# Nanobody variants against a hemerythrin-like domain

A phenylalanine, exposed on a helix among other aromatic side chains and close to an aspartate, marked the binding site on the target, a hemerythrin-like domain-containing protein from Bacteroidota. All structures and binding effects described here were computed, and none was measured.

Target sequence: MENQTYNIATLHKEIVEWKELVLLVRDEIAIFEHQLGELLSSPQEMDVMQFAQHFESQFIRHKEVSDELFHDLKIADHNLKVILERNPEMESVEGLDHEELRDRVQTYEKLFNELKGNYRHFLAAALS

Starting nanobody: EVQLVESGGGLVQAGGSLRLSCVASGITGDWHLVAWYRQPPGNERDWVATIFLDARKYADSVKGRFTVSRDNAKNTLYLQMNSLEPEDTATYYCWDVARKIWGQGTLVTVSS

A model of the two together, with the target as the first chain:
Amino acid sequence: MENQTYNIATLHKEIVEWKELVLLVRDEIAIFEHQLGELLSSPQEMDVMQFAQHFESQFIRHKEVSDELFHDLKIADHNLKVILERNPEMESVEGLDHEELRDRVQTYEKLFNELKGNYRHFLAAALS
Amino acid sequence: EVQLVESGGGLVQAGGSLRLSCVASGITGDWHLVAWYRQPPGNERDWVATIFLDARKYADSVKGRFTVSRDNAKNTLYLQMNSLEPEDTATYYCWDVARKIWGQGTLVTVSS
């Protein structure tokens, strides 16, 4: 199905949920950065230090991706509101852009869960 | 009980290559954060390389010459050493970071 018709209330609900997901991911990254700062407040050997720095860089990069995605979600939400303002009785719209955004959010969540799992394994090993 | 056993050391001429192995036995959980260290004669142990999952980090003195890798099916960590220099002469040790376990070491001697 290349051109799907979407219920507008469903689209809005998904966009709100995706914005909330990005904010939650940002909050989790902040927690991980704090934990990593606590680890590095003590002297660490090079074997641990090199990977601690690796995760710091990955968190910075992932926050950048989070901010880009959140911005695009805000734009999508705004565009939907404009459509509703101009057509207040409209219940459905067509568009491939929402599917592409859904795929992007799903990939974003998958990549974050992988980073999170790798980080937790590292932290457990370093604190042992 | 977890044990780490290094092998593959020996005498090699400068410019040569060696491949070291570290076989882990008795692993009952994750074996993801593992490092190579070396101790030159009469000196302290120096960090060489660390592997964590698929990511690898190296000491500056060995970057571009040494490669660390892992065979999960065999619970074996490798160190491929190319372009060996006399300064690489040392006993090489495998180190499990989480479990705080050293191997017995394998001697590498690089002659001029």

That phenylalanine, target Phe51, formed a hydrophobic patch with Phe55 and Phe122. The aspartate, target Asp47, accepted hydrogen bonds from nanobody Tyr37 and Trp95. Residues are numbered sequentially along each chain, without an antibody scheme, and edited residues always belong to the nanobody. Each variant was built from and compared with the working design, the best up to that point.

## 1. Positions 51 and 52

The first variant changed Ile51 to Leu and Phe52 to Leu in CDR2. Ile51 grazed target Phe51, while Phe52 lay against target Phe51, Phe55, Asn118, His121 and Phe122. Predicted affinity was higher, and both edits were kept. Leu51 had no persistent partner, while Leu52 retained the aromatic contacts, and nanobody His32 and Leu53 reached target His121. The smaller leucine may have let neighboring loops settle closer, although neither edit was isolated.

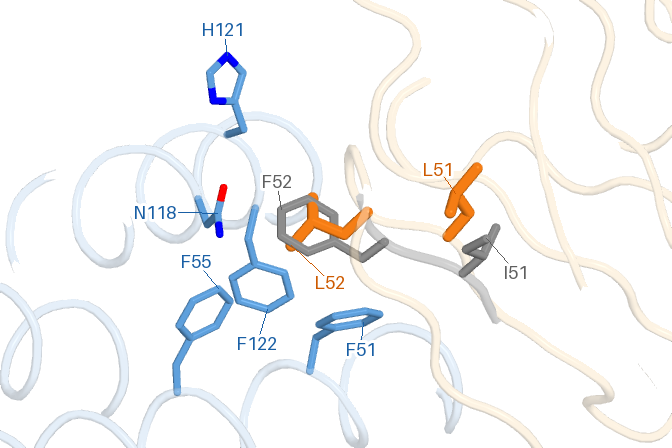
Phe52 to Leu and Ile51 to Leu with target Phe51, Phe55, Asn118, His121 and Phe122 (old side chains gray, new orange, target blue). Each close-up shows one of several predicted models, with close polar atoms joined by dashes; the text goes by what most predictions agree on, which may be fewer bonds.

## 2. Position 55

Ala55 to Leu replaced a CDR2 residue that touched only target Phe51. Computed binding went up, and the edit entered the working design. Leucine also reached target Asn118, probably covering more of the hydrophobic patch's edge.

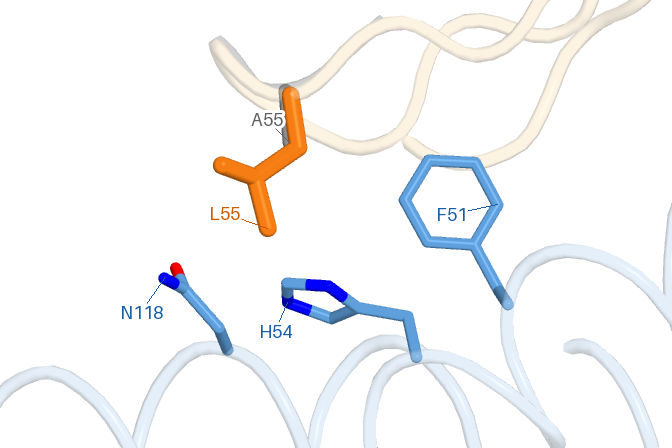
Ala55 to Leu with target Phe51, His54 and Asn118.

## 3. Positions 55 and 98

Leu55 to Glu was paired with Ala98 to Tyr in CDR3. Leu55 spanned target Phe51 and Asn118, and Ala98 rested on target Ala125. A large predicted loss followed, and neither was retained. Tyr98 added contacts with target Ala124 and Ser128, including a backbone hydrogen bond. Glu55, however, lost Asn118 and placed a charge beside Phe51, a plausible cost.

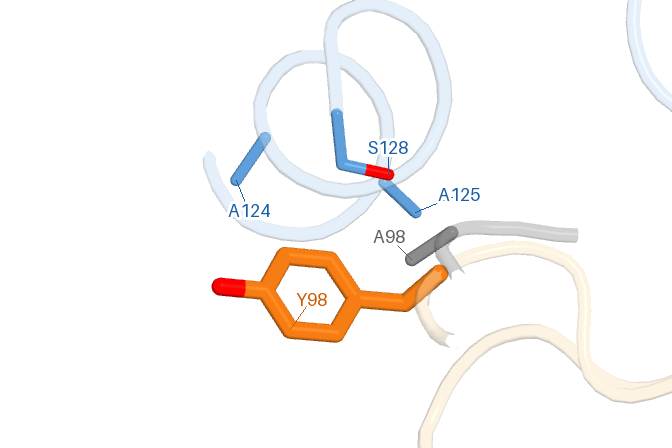
Ala98 to Tyr with target Ala124, Ala125 and Ser128.

## 4. Positions 55 and 98

Leu55 to Ala and Ala98 to Arg altered the same residues, which touched target Phe51 and Asn118, and Ala125, respectively. Predicted binding was much weaker, so the working design stood. Arg98 extended to target Ser128, while Ala55 lost Asn118. Undoing variant 2 probably contributed, leaving arginine's own effect unknown.

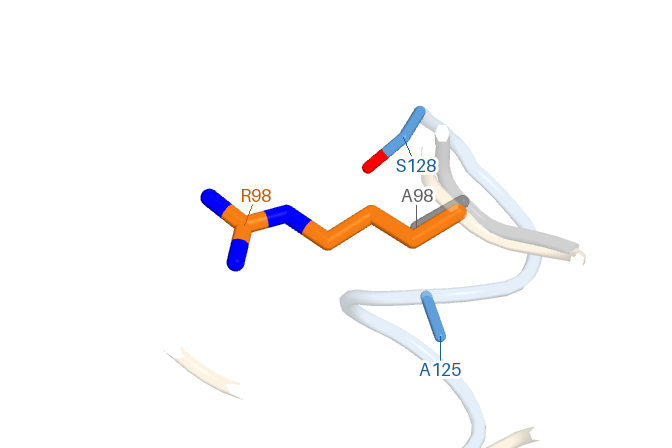
Ala98 to Arg with target Ala125 and Ser128.

## 5. Positions 32 and 33

In CDR1, His32 to Tyr accompanied Leu33 to Phe. His32 touched target His121, and Leu33 met target Phe122 and Ala125. This variant was superior by the score and became the working design. Tyr32 hydrogen-bonded to the His121 backbone and reached Ala125, while Phe33 added target Val48 and Phe51. Either the polar anchor or the broader nonpolar coverage could explain the gain.

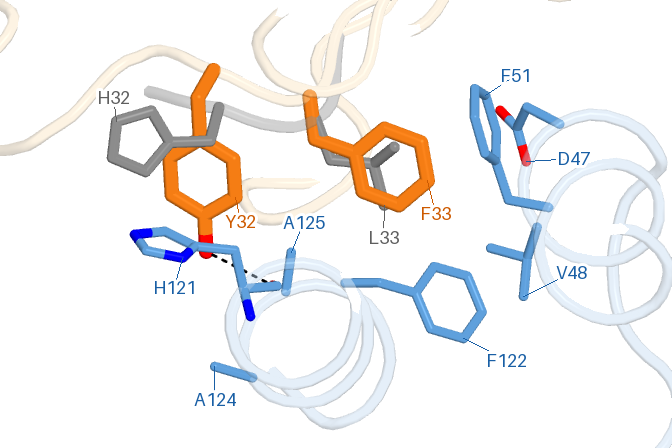
Leu33 to Phe and His32 to Tyr with target residues including Val48, Phe51, His121, Phe122 and Ala125.

## 6. Positions 32 and 33

Tyr32 to Pro and Phe33 to Trp replaced the hydrogen-bond partner of target His121 and the ring contacting target Val48, Phe51, Phe122 and Ala125. Computed binding went down sharply, and the variant was discarded. It could not be placed reliably on the target. Proline may have distorted the loop, or tryptophan may have been too bulky.

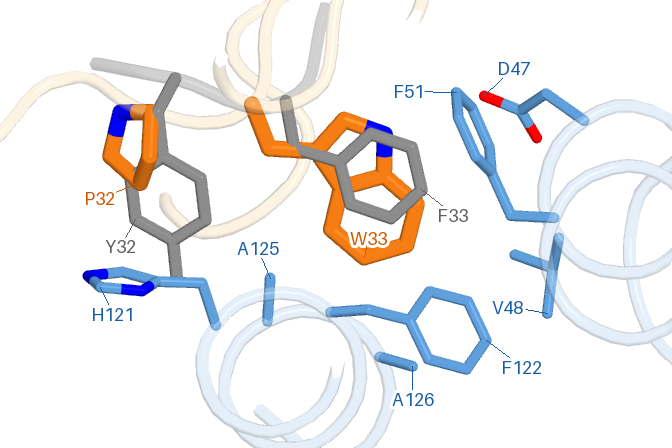
Phe33 to Trp and Tyr32 to Pro with target residues including Val48, Phe51, His121 and Phe122.

## 7. Positions 50 and 100

Thr50 to Asn in CDR2 came with Lys100 to Asp in CDR3. Thr50 sat against target Asp47 and Phe51, whereas Lys100 only brushed target Ser128. Predicted affinity was far lower, and both edits were dropped. With the binding arrangement uncertain, contacts offered no explanation, although asparagine lacks the methyl group that may suit threonine to Phe51.

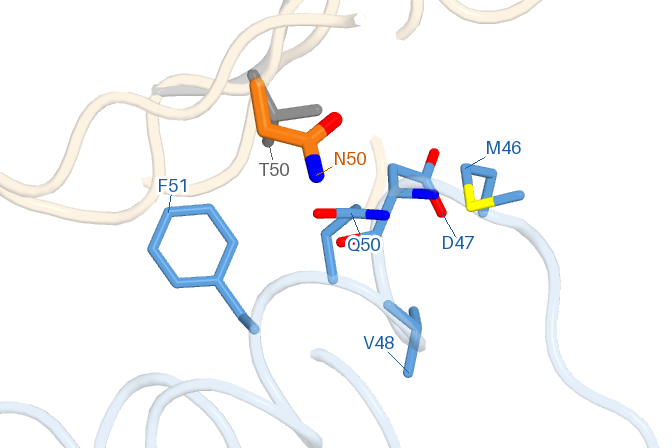
Thr50 to Asn, overlaid on the earlier design's pose, with target Met46, Asp47, Val48, Gln50 and Phe51.

## 8. Positions 32 and 55

Tyr32 to Phe removed the hydroxyl from a residue bonded to the target His121 backbone, and Leu55 to Asn replaced the side chain spanning target Phe51 and Asn118. The pair produced a large predicted loss and was set aside. Phe32 kept its packing without the hydrogen bond, and Asn55 lost Asn118. Either change could have outweighed a new backbone bond between nanobody Ala98 and target Ser128.

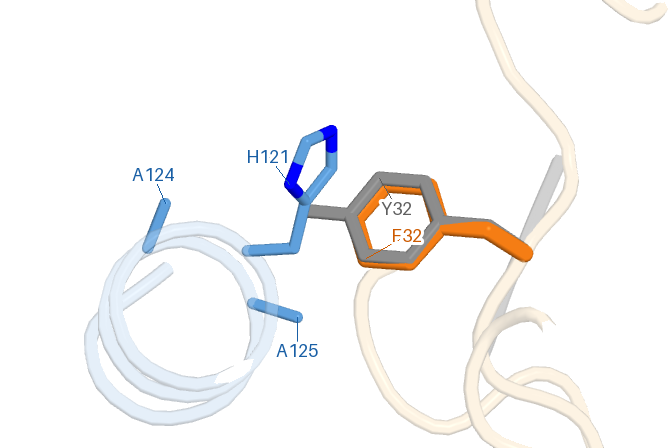
Tyr32 to Phe with target His121, Ala124 and Ala125.

## 9. Positions 50 and 55

Thr50 to Ile and Leu55 to Val edited residues that both touched target Phe51, along with Asp47 and Asn118, respectively. The variant was markedly inferior by the score and went no further. Ile50 added target Gln50, but Val55 fell short of Asn118, and nanobody Lys57 lost target His54. Valine may have been too short, or isoleucine too nonpolar beside Asp47.

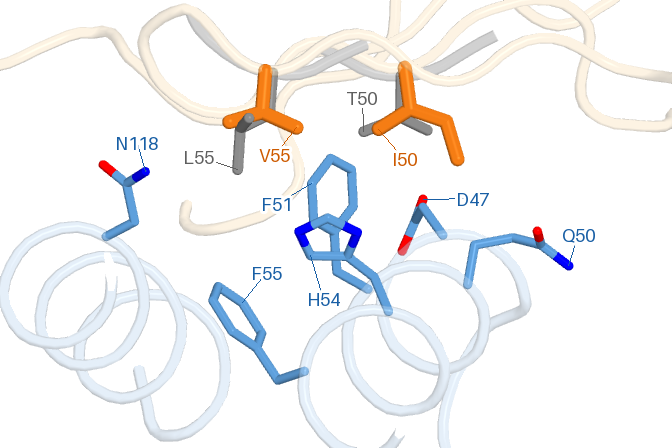
Thr50 to Ile and Leu55 to Val with target residues including Asp47, Gln50, Phe51 and Asn118.

## 10. Positions 33 and 57

Phe33 to Met was combined with Lys57 to Ala in CDR2. Phe33 contacted target Val48, Phe51, Phe122 and Ala125, and Lys57 lay along target Gln50, Phe51 and His54. Predicted binding was essentially unchanged, as was the working design. Met33 kept only Phe122 and Ala125, and Ala57 only Phe51. Possibly in compensation, nanobody Tyr32 gained a hydrogen bond to the Ala125 backbone and Leu52 touched target His121.

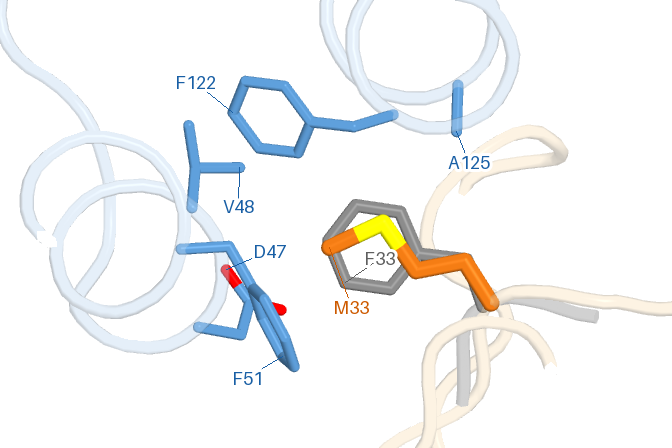
Phe33 to Met with target Asp47, Val48, Phe51, Phe122 and Ala125.

## 11. Positions 33 and 57

Phe33 to Met recurred with Lys57 to Gln, replacing the ring beside target Phe122 and the lysine along target Gln50, Phe51 and His54. The result was a predicted gain, and both edits were carried forward. Met33, Tyr32 and Leu52 behaved as in variant 10, but Gln57 retained Gln50 as well as Phe51. Only position 57 distinguished the two variants, suggesting that glutamine's longer reach mattered.

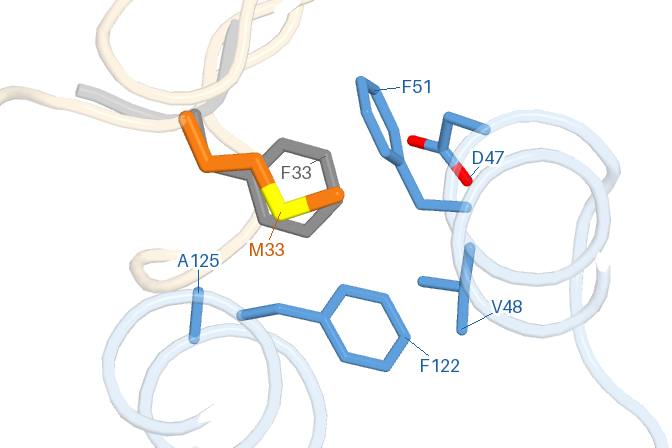
Phe33 to Met with target Asp47, Val48, Phe51, Phe122 and Ala125.

## 12. Positions 52 and 95

Leu52 to Val shortened the residue amid target Phe51, Phe55, His121 and Phe122, and Trp95 to Asn replaced a CDR3 hydrogen-bond donor to target Asp47. Computed binding went down steeply, and neither edit survived. Val52 lost Phe55 and His121, and Asn95 found no consistent partner. Nanobody Thr50 gained a bond to Asp47, but Tyr37 and Tyr32 lost their hydrogen bonds, suggesting a widely disturbed interface.

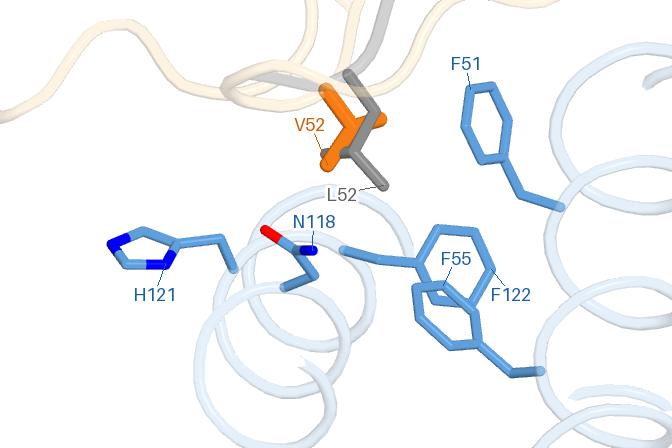
Leu52 to Val with target Phe51, Phe55, Asn118, His121 and Phe122.

## 13. Positions 32 and 55

Tyr32 to Val and Leu55 to Glu replaced the residues bonded to the target His121 and Ala125 backbones and resting on target Phe51 and Asn118, respectively. Predicted affinity was much lower, and the working design was retained. Val32 merely touched His121, while Glu55 kept its packing and hydrogen-bonded to target His54 and Asn118. These bonds apparently could not offset the lost tyrosine, the added charge, or both.

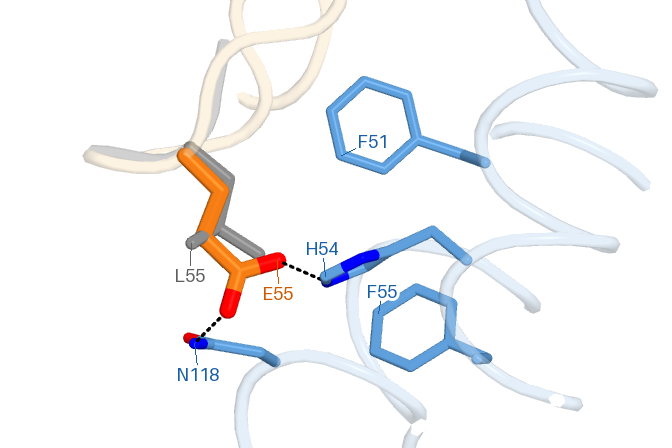
Leu55 to Glu with target Phe51, His54, Phe55 and Asn118.

## 14. Positions 50 and 97

Thr50 to Tyr was paired with Val97 to Ala in CDR3. Thr50 adjoined target Asp47 and Phe51, while Val97 skimmed target Asp47, Val48 and Ala125. The variant was far inferior by the score and was not adopted. No dependable complex emerged, so crowding by tyrosine remained only a possible cause.

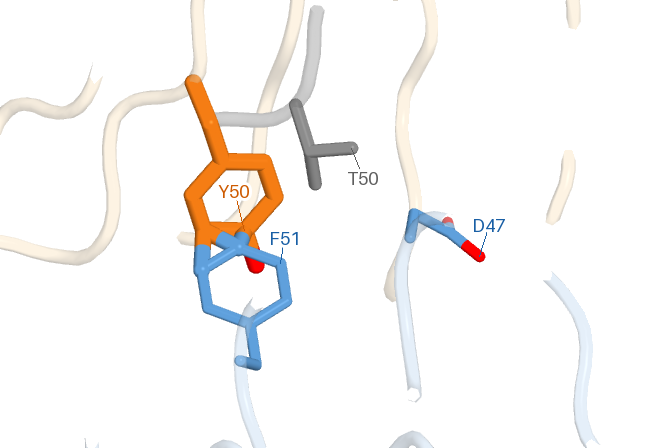
Thr50 to Tyr with target Asp47 and Phe51.

## 15. Position 55

Leu55 to Glu, alone, replaced the leucine against target Phe51 and Asn118. Predicted binding was much weaker, and leucine stayed. Glu55 again hydrogen-bonded to target His54 and Asn118, while nanobody Tyr32 lost its bond to target Ala125. This edit sufficed for a large loss, probably because stripping water from a carboxylate beside Phe51 cost more than the new bonds returned.

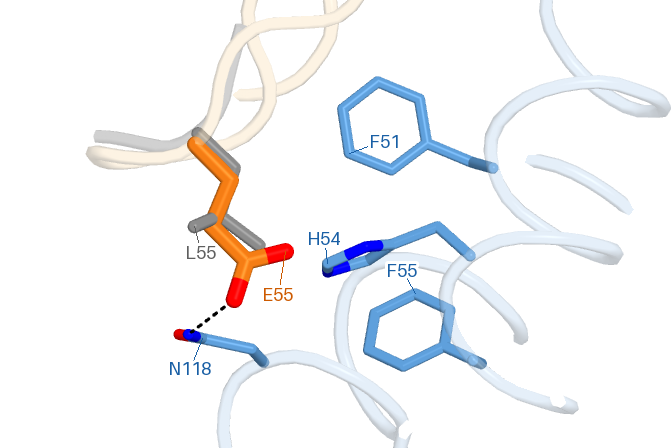
Leu55 to Glu with target Phe51, His54, Phe55 and Asn118.

## 16. Positions 32 and 55

Tyr32 to Phe and Leu55 to Ala trimmed the residue bonded to the target His121 and Ala125 backbones and the one covering target Phe51 and Asn118. The predicted loss was large, and the variant was discarded. Its placement was unreliable, perhaps because a polar anchor and hydrophobic cover were removed together.

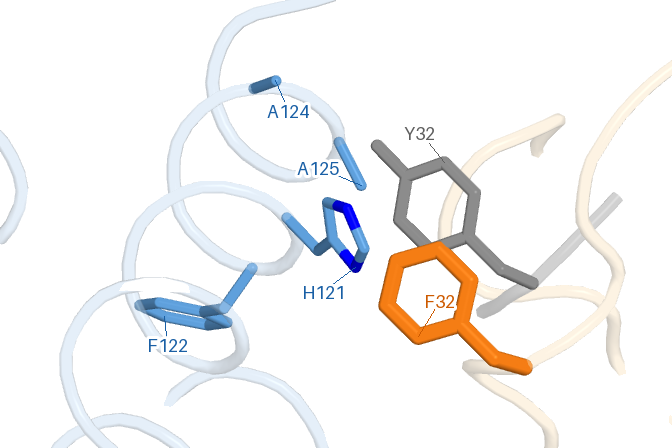
Tyr32 to Phe with target His121, Phe122, Ala124 and Ala125.

## The resulting design and the target's preferences

Variant 11 was the best overall, with a confidently modeled interface and far higher predicted affinity than the start. Its new residues were Tyr32, Met33, Leu51, Leu52, Leu55 and Gln57.

Final nanobody: EVQLVESGGGLVQAGGSLRLSCVASGITGDWYMVAWYRQPPGNERDWVATLLLDLRQYADSVKGRFTVSRDNAKNTLYLQMNSLEPEDTATYYCWDVARKIWGQGTLVTVSS

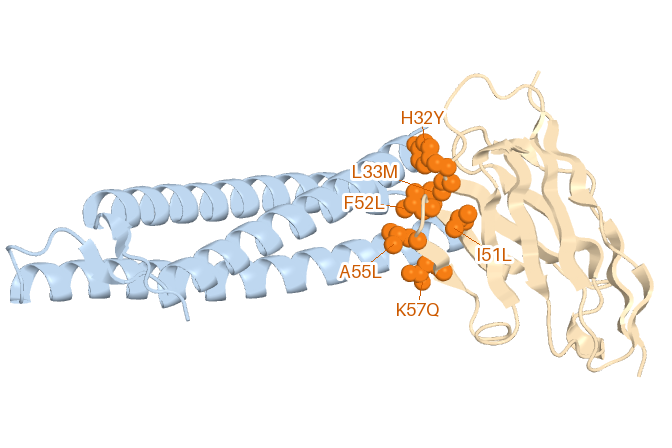
The final complex, with the target pale blue, the nanobody pale orange and side chains differing from the start as orange spheres.

The predictions favored mid-sized hydrophobic side chains over the target's aromatic patch: leucine at nanobody positions 52 and 55, and methionine or phenylalanine at 33. Evidence was clearest at 55, where leucine outperformed both alanine and glutamate in single edits. Around the patch, they favored nanobody Tyr32 bonding to the target's helix backbone, Gln57 along target Gln50, and Tyr37 and Trp95 bonding to target Asp47, with a compact Thr50 nearby.

The predictions argued against a short or polar residue at 55, even one that added hydrogen bonds. Replacing Tyr32, Thr50, Trp95 or Ala98, shortening Leu52 and placing tryptophan at 33 also accompanied large predicted losses, but only in paired edits, so these warrant caution with less certainty.